Researcher: Which surface of the target, a nucleotidyltransferase domain-containing protein from Saprospirales, does this antibody Fv cover?

Target: MEKSIHNDPLIKKLGEYFDNQPIVKVYLFGSFAKHKQREDSDIDLYVEFDPNVPIGLEYVKIYLDLKELTGREVDLVTEKSISKYIKSRVEKEKILIYERKAA

Starting design: VH: QVQLVQSGAEVKKPGSSVKVSCKASGGLLSTRPISWVRQAPGQGLEWMGGIFLALGETNYAQKFQGRVTITADESTSTAYMELSSLRSEDTAVYYCARAEFYRYESTGQLQAVLDIWGQGTTVTVSS VL: QSALTQPASVSASPGQSITISCTGTSSEVSENWPASWYQQHPGKAPKLLIFDNSKRPSGVSHRFSGSKSGNTASLTISGLQAEDEADYYCASSLDGITIVFGTGTKVTVL

A model of the two together, with the target as the first chain:
């Protein structure tokens, strides 16, 4: 990665979106994290929600919003849905792209 | 290519239980719900319930509440539907299917469709 | 019971167009429900044909079209072919989670 992913205009746009959501941290993994993405590659995100906010169908709204913002399919993975095998791979590959700032 | 592959046909006695498996390819289980739908011979489609692992939620149709249990194993990418206290009228083909979401154009409200289906599992309940 | 009612059967000759209706129970819900349609050939799993009243998933023939007016959704099959002989179900997701299927329509190609 010749340039920080954090300077990517898409990542900045996503960060502005996440600021308005009950989201604490977001990590990029998969092909985008490894700079192997194609034009039609899915975006793989591991998301940490605010533990004090019940999420429910807001999860669905978020991934639909992300699909619209990115023009790509989005895999939005959470602690509840991640298998232990996938979690190990995510820990090796993940890049922090968003963290909620203390006010 | 995403696929749902179900376990084979079963013959069961009244009063027993059956557990049907549905193996999902492509990591589908972690991001989308899996629903179960049955169809008795010559009859229509009947939604039984589903599991949405991303939310840690399971939902059942009222008709099946108390007799159906839907679970999933993330490590094997497999969902399960278990139906207990079987009766002859439970003879049916049981399908698993992926739910996909969209926004209803008219209201913006979230809606679901079943866009990928397993091949079906025939369960026959007879003495 | 089912909140979505369809005719039991419809038949037509090859090349003709048919329309299958799907009517919701107006007394208990608003007319503002989304329609989807599924095709099921004998011995096969259902296949999604239409969602959001009128949208086709990728790979579905343009001969299938959907519409909705008030409390009635319609599926139209134009240029009827022998392979269109199947059962057709409308459906809706009234709460975004559960799915209610219509009573089903058997299409016969004469």
């Amino acid at each position: 990665m010749e340039k920080s992913i954090h300077n990517d205009p898409l990542i900045k746009k996503l960060g502005e979106y996440f600021d308005n959501q009950p989201i604490v941290k977001v990590y990029l993994f998969g092909s985008f994290a490894k700079h192997k993405q194609r034009e039609d590659s899915d975006i793989d995100l591991y998301v940490e929600f605010d533990p004090n906010v019940p999420i429910g169908l807001e999860y669905v709204k978020i991934y639909l919003d992300l699909k619209e913002l990115t023009g790509r399919e989005v895999d939005l993975v959470t602690e509840k849905s991640i298998s232990k095998y996938i979690k190990s791979r995510v820990e090796k590959e993940k890049i922090l792209i968003y963290e909620r700032k203390a006010a | 290519q995403v696929q749902l592959v179900q376990s084979g046909a079963e013959v069961k006695k009244p009063g027993s239980s059956v557990k049907v498996s549905c193996k999902a390819s492509g990591g589908l289980l972690s991001t989308r719900p899996i629903s179960w739908v049955r169809q008795a011979p010559g009859q229509g489609l009947e939604w039984m319930g589903g599991i949405f692992l991303a939310l840690g939620e399971t939902n059942y149709a009222q008709k099946f509440q108390g007799r159906v249990t839907i679970t999933a194993d993330e490590s094997t990418s497999t969902a399960y539907m278990e139906l207990s206290s079987l009766r002859s009228e439970d003879t049916a083909v049981y399908y698993c299917a992926r739910a996909e979401f969209y926004r209803y154009e008219s209201t913006g409200q979230l809606q679901a469709v079943l866009d990928i289906w397993g091949q079906g599992t025939t369960v026959t309940v007879s003495s | 019971q089912s909140a979505l009612t369809q005719p039991a059967s419809v038949s037509a000759s090859p090349g003709q167009s048919i329309t299958i209706s799907c009517t919701g129970t107006s007394s208990e819900v608003s007319e503002n429900w989304p329609a989807s349609w599924y095709q099921q050939h004998p011995g096969k799993a259902p296949k999604l044909l239409i969602f959001d009243n009128s949208k086709r998933p990728s790979g579905v023939s343009h001969r299938f079209s959907g519409s909705k007016s008030g409390n009635t959704a319609s599926l139209t099959i134009s240029g009827l072919q022998a392979e269109d002989e199947a059962d057709y179900y409308c459906a809706s997701s009234l709460d975004g989670i559960t799915i209610v299927f219509g009573t089903g329509t058997k299409v016969t190609v004469l």

Modeller: It covers a largely hydrophobic helix face from Gly56 to Leu64, the strand around Asp75 and the loop around Ser81. Binder residues carry H: or L:, target residues have no prefix, and numbering runs sequentially along each chain. All structures and binding outcomes here are computed, not measured.

Researcher: What happens to affinity with H:G56L + H:L110F + L:P57A?

Modeller: Predicted affinity rises, and this design becomes the parent. In CDR-H3, H:Leu110 meets Val60 and Lys61, whereas phenylalanine spans Leu57, Val60 and Leu64. In CDR-H2, H:Leu56 rests against Lys80, which glycine only grazes. Position L:57 stays off the interface. More hydrophobic burial probably helps, though no swap is isolated.

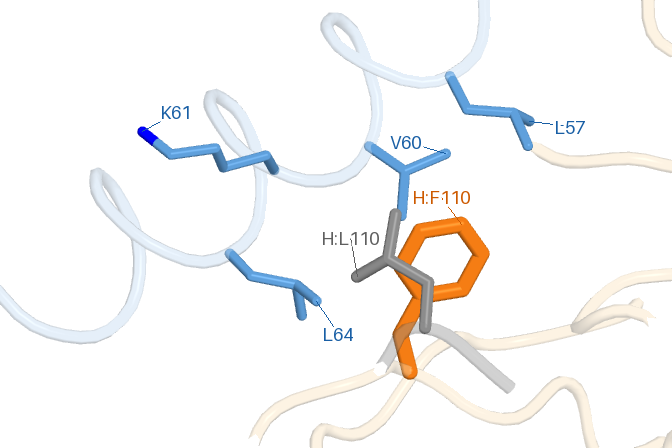
H:L110F beside Leu57, Val60, Lys61 and Leu64, with the old side chain gray, the new one orange and target residues blue. Each close-up shows one of several predicted models, with close polar atoms joined by dashes; a bond that most other predictions lack is treated as absent in the text.

Researcher: Should I worry about H:R32N?

Modeller: No, predicted binding is about level, and the parent stays. H:Arg32 in CDR-H1 hydrogen-bonds to Tyr63 and forms a salt bridge with Glu73, while asparagine only brushes Tyr63. Neighbouring H:Thr31 gains contact with Tyr63 and hydrogen bonds to Tyr59 and Leu76, which may compensate.

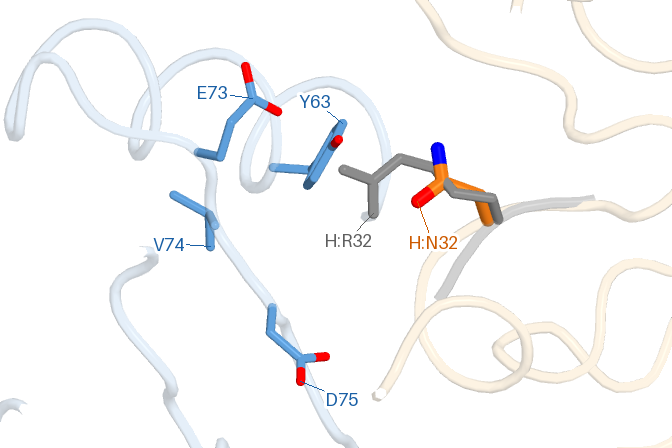
H:R32N near Tyr63, Glu73, Val74 and Asp75.

Researcher: Is L:G96L predicted to improve on the parent?

Modeller: Yes, and it becomes the new parent. Glycine at this CDR-L3 position makes no lasting contact, but leucine lies against Leu57 and Val60. As the only swap, it earns the credit, probably by covering exposed hydrophobic side chains on the helix.

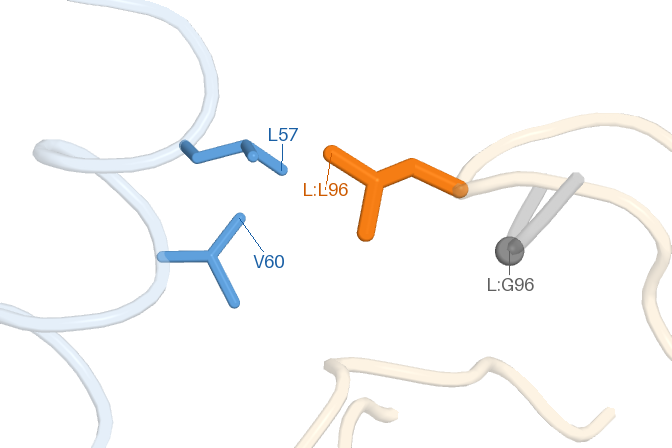
L:G96L with Leu57 and Val60, the old binder laid onto the new pose.

Researcher: Is H:L114M expected to enhance or reduce affinity?

Modeller: It is expected to do neither, so the parent stands. Neither leucine nor methionine at this CDR-H3 position engages the target.

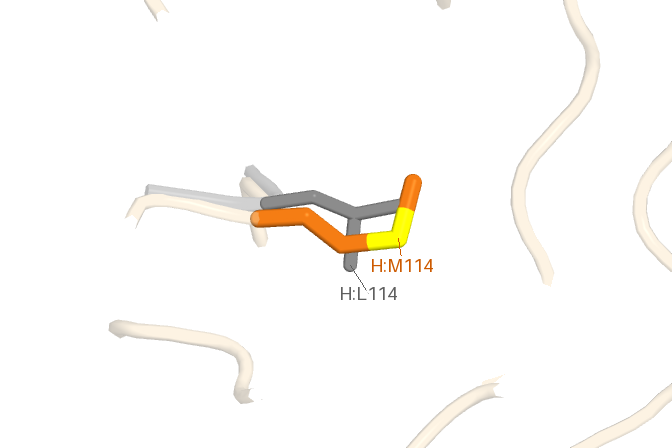
H:L114M, with no target residue close enough to draw.

Researcher: How does affinity respond to H:L28K + H:L53Q + H:A54V?

Modeller: It holds steady in the prediction, and the swaps are dropped. H:Lys28 keeps leucine's contact with Asp75 and adds a salt bridge to Asp44, but sits near Arg89, so attraction and repulsion may cancel. Position H:53 skims Ser81 either way, and H:Val54 adds side-chain contact with Ser81 while keeping Tyr59.

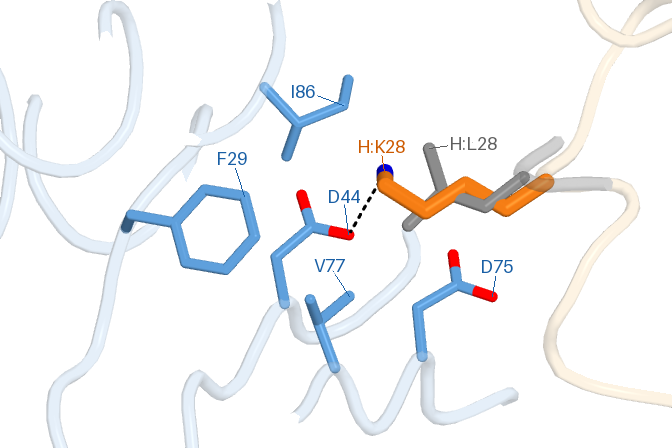
H:L28K among Phe29, Asp44, Asp75, Val77 and Ile86.

Researcher: Could H:G26P harm binding?

Modeller: It seems to leave predicted binding alone, and the parent is unchanged. Proline restricts a backbone far more than glycine, but neither holds a target contact at this CDR-H1 position.

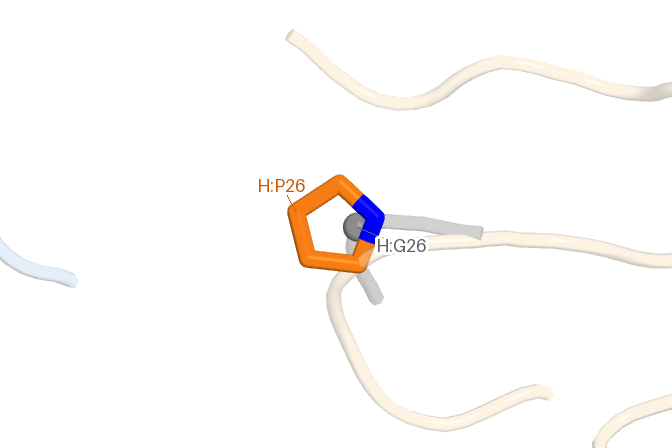
H:G26P, with no target residue within drawing range.

Researcher: Would L:N32D be an improvement?

Modeller: No, it is predicted to be roughly equal and is not kept. It adds a negative charge to CDR-L1, where neither side chain has a steady partner on the target.

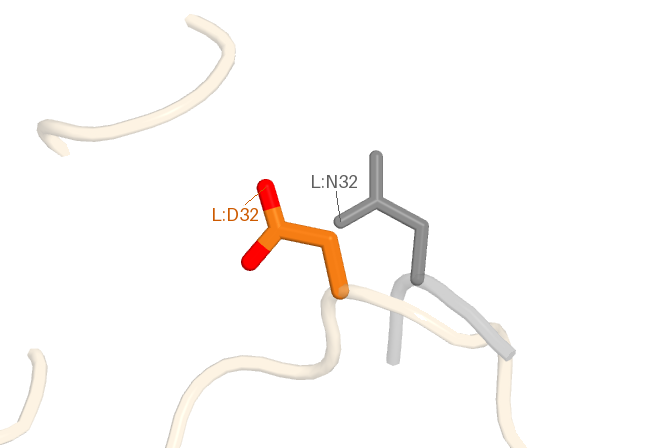
H:L chain numbering aside, this shows L:N32D with no target residue near enough to appear.

Researcher: Is H:S30G + H:Y104S + H:F110Y expected to strengthen or weaken binding?

Modeller: It is expected to strengthen it, making this the parent. H:Tyr110 keeps phenylalanine's contacts with Val60, Lys61 and Leu64 but gives up Leu57. Positions H:30 and H:104 have no steady contact before or after. Elsewhere, the H:Ala54 backbone gains a hydrogen bond to Ser81, and framework H:Glu74 gains one to Ser83. The binder may seat better against that loop, but which swap is responsible is unclear.

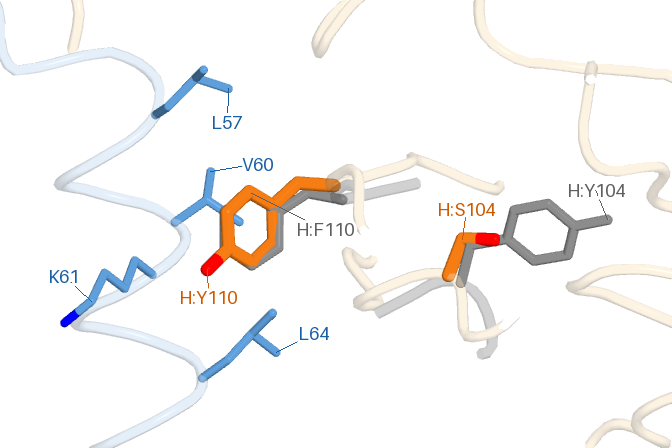
H:F110Y and H:Y104S, shown with Leu57, Val60, Lys61 and Leu64.

Researcher: What does H:Y110D do to affinity?

Modeller: Predicted affinity falls, so tyrosine stays. Aspartate still meets Val60 and Leu64 but loses Lys61, despite its opposite charge. The backbone hydrogen bonds from H:Thr31 to Tyr59 and H:Ala54 to Ser81 also go. A short, charged side chain is probably a poor cover for this hydrophobic patch.

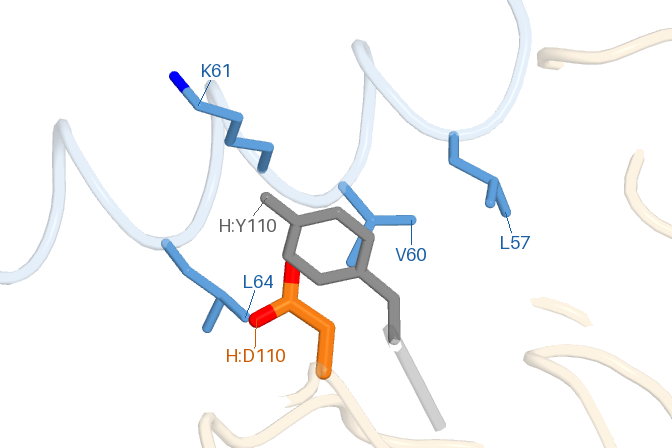
H:Y110D facing Leu57, Val60, Lys61 and Leu64.

Researcher: Should H:L56N + H:F101G + H:Y110F concern me?

Modeller: Yes, binding is predicted to worsen greatly, and the parent stays. H:Phe101 in CDR-H3 lies against Val60 and Tyr63, whereas glycine offers only a backbone hydrogen bond to Tyr63. H:Asn56 loses leucine's contact with Ser81, and hydrogen bonds to Tyr63, Ser81 and Ser83 disappear elsewhere. H:Phe110 keeps tyrosine's contacts, so the other swaps are likelier causes.

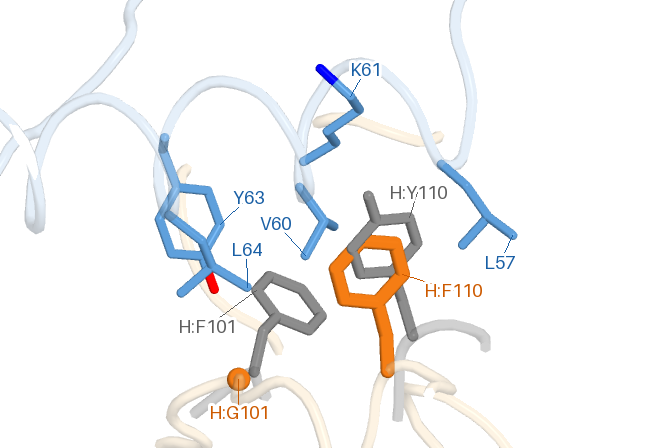
H:Y110F and H:F101G with Leu57, Val60, Lys61, Tyr63 and Leu64.

Researcher: Does H:L28Q + H:Y102N + H:Y110F beat the parent?

Modeller: No, it is a predicted step backward and is set aside. H:Gln28 meets Asp75 as leucine does, position H:102 remains at the fringe of Leu64, and H:Phe110 adds Leu57 to tyrosine's contacts. H:Glu74 loses its hydrogen bond to Ser83, but the contacts otherwise explain little.

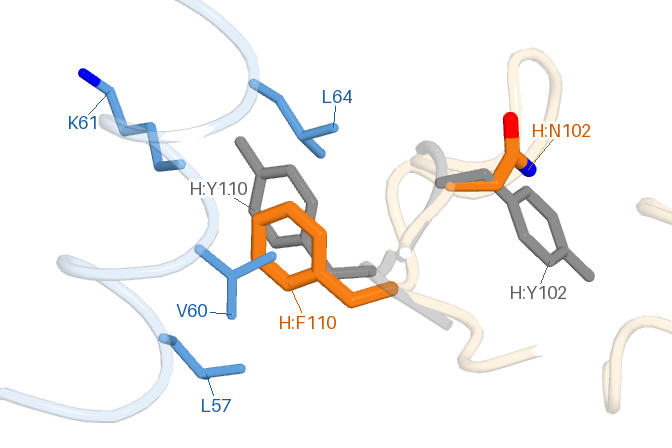
H:Y110F and H:Y102N near Leu57, Val60, Lys61 and Leu64.

Researcher: Do you expect H:F52M + H:E100K + H:F101I to raise or lower affinity?

Modeller: I expect it to lower affinity sharply, so the parent holds. H:Phe52 sits against Tyr59, and H:Phe101 against Val60 and Tyr63, but their replacements only graze the helix. H:Lys100 loses glutamate's hydrogen bond to Tyr63 and finds no partner, although it removes a like charge near Glu73. Flat rings may fit this face better, but the blame cannot be divided.

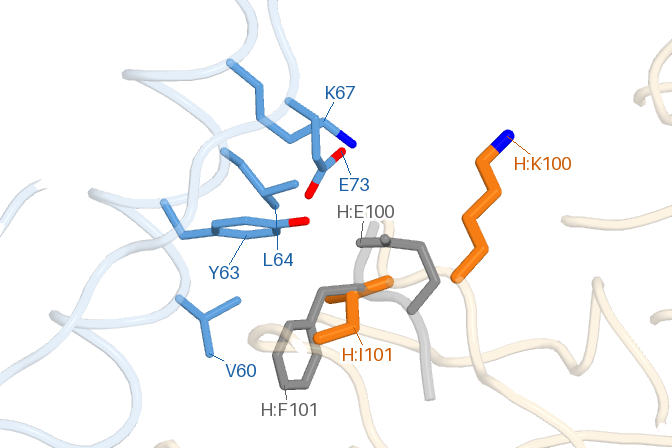
H:F101I and H:E100K beside Val60, Tyr63, Leu64, Lys67 and Glu73.

Researcher: Where does affinity go with H:L28M + H:F52Y + H:L53F?

Modeller: It drops steeply in the prediction, and nothing is carried forward. H:Met28 trades leucine's contact with Asp75 for glancing ones around it. H:Tyr52 still meets Tyr59, and H:Phe53, like leucine, hardly reaches Ser81. Hydrogen bonds to Tyr59, Ser81 and Ser83 vanish elsewhere, and H:Arg32 comes close to the like-charged Lys67, suggesting that the added bulk shifts the binder.

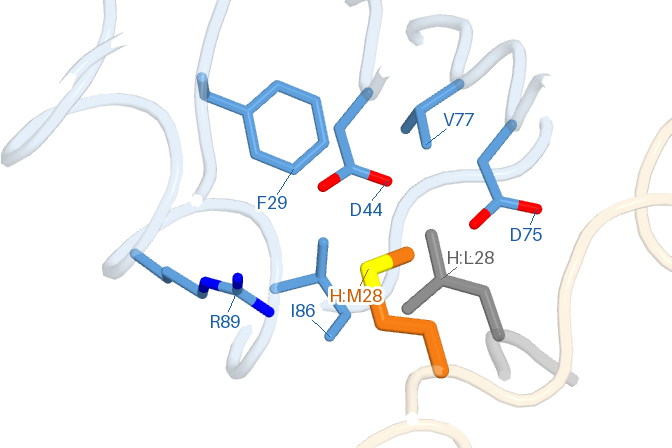
H:L28M among Phe29, Asp44, Asp75, Val77, Ile86 and Arg89.

Researcher: Is H:T31I + H:R103I + H:Y110S a risk to binding?

Modeller: Yes, predicted binding is far weaker, and the parent remains. H:Ile31 touches Asp75 but lacks threonine's backbone hydrogen bond to Tyr59. H:Ile103 meets Leu64 more fully than arginine, yet H:Ser110 retains only Val60 of tyrosine's partners. Hydrogen bonds to Ser81 and Ser83 also go. Uncovering the helix plausibly contributes, as with aspartate at H:110.

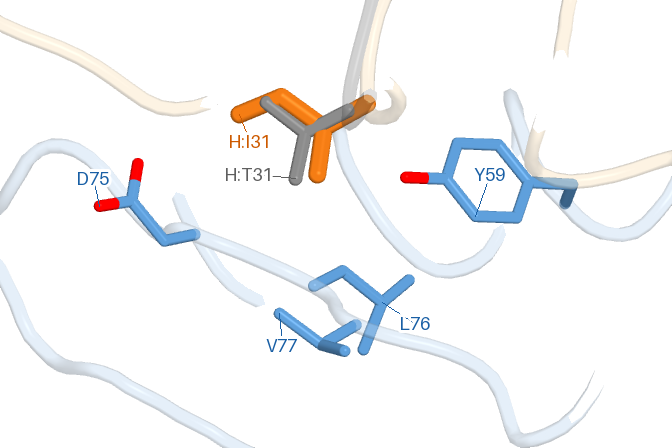
H:T31I near Tyr59, Asp75, Leu76 and Val77.

Researcher: Would H:L56Q + H:R103V + H:Y110T improve on the parent?

Modeller: No, it is predicted to be much worse and is dropped. H:Gln56 exchanges leucine's contact with Ser81 for a hydrogen bond to the Lys80 backbone, and position H:103 stays marginal to Leu64. H:Thr110 only brushes Val60, leaving Lys61 and Leu64 behind. That again suggests H:110 needs bulk, though the swaps come together.

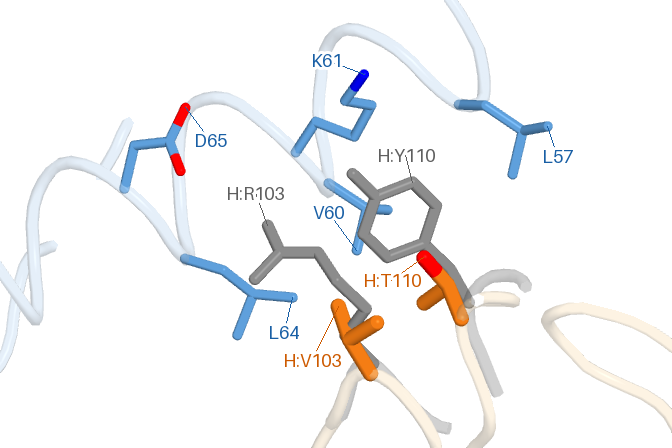
H:Y110T and H:R103V with Leu57, Val60, Lys61, Leu64 and Asp65.

Researcher: Which design is best overall?

Modeller: The one carrying H:S30G + H:G56L + H:Y104S + H:L110Y + L:P57A + L:G96L. It is predicted to bind far better than the start, with a confidently modelled interface.

Final design: VH: QVQLVQSGAEVKKPGSSVKVSCKASGGLLGTRPISWVRQAPGQGLEWMGGIFLALLETNYAQKFQGRVTITADESTSTAYMELSSLRSEDTAVYYCARAEFYRSESTGQYQAVLDIWGQGTTVTVSS VL: QSALTQPASVSASPGQSITISCTGTSSEVSENWPASWYQQHPGKAPKLLIFDNSKRASGVSHRFSGSKSGNTASLTISGLQAEDEADYYCASSLDLITIVFGTGTKVTVL

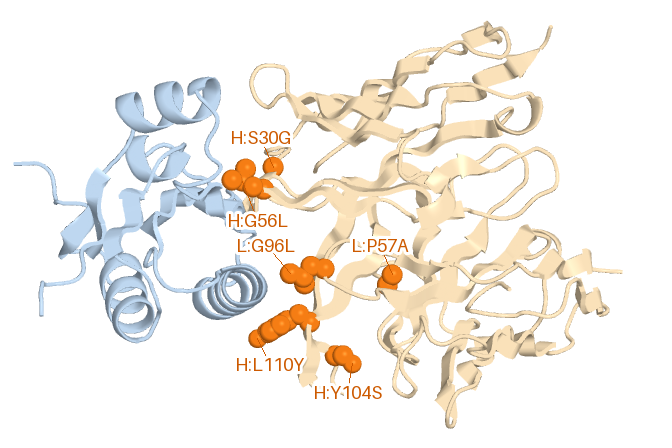
The whole final complex, with the target pale blue, the binder pale orange and side chains that differ from the start as orange spheres.

Researcher: What does this target want from a binder?

Modeller: The predictions favor broad hydrophobic cover of the helix: leucine at L:96 over Leu57 and Val60, and an aromatic ring at H:110 over Val60, Lys61 and Leu64. The best design also has H:Phe101 against Val60 and Tyr63, with H:Phe52 and H:Leu55 against Tyr59. Around that core, it places H:Leu56 by Ser81 and forms hydrogen bonds from H:Thr31 to Tyr59, H:Glu100 to Tyr63, H:Ala54 to Ser81 and H:Glu74 to Ser83. The H:Arg32 salt bridge appears dispensable, and lone swaps away from the interface change little.

The predictions argue against aspartate at H:110. From combined swaps only, they also disfavor serine or threonine there, removing the H:101 ring, polar residues at H:56, and extra bulk at H:52 and H:53.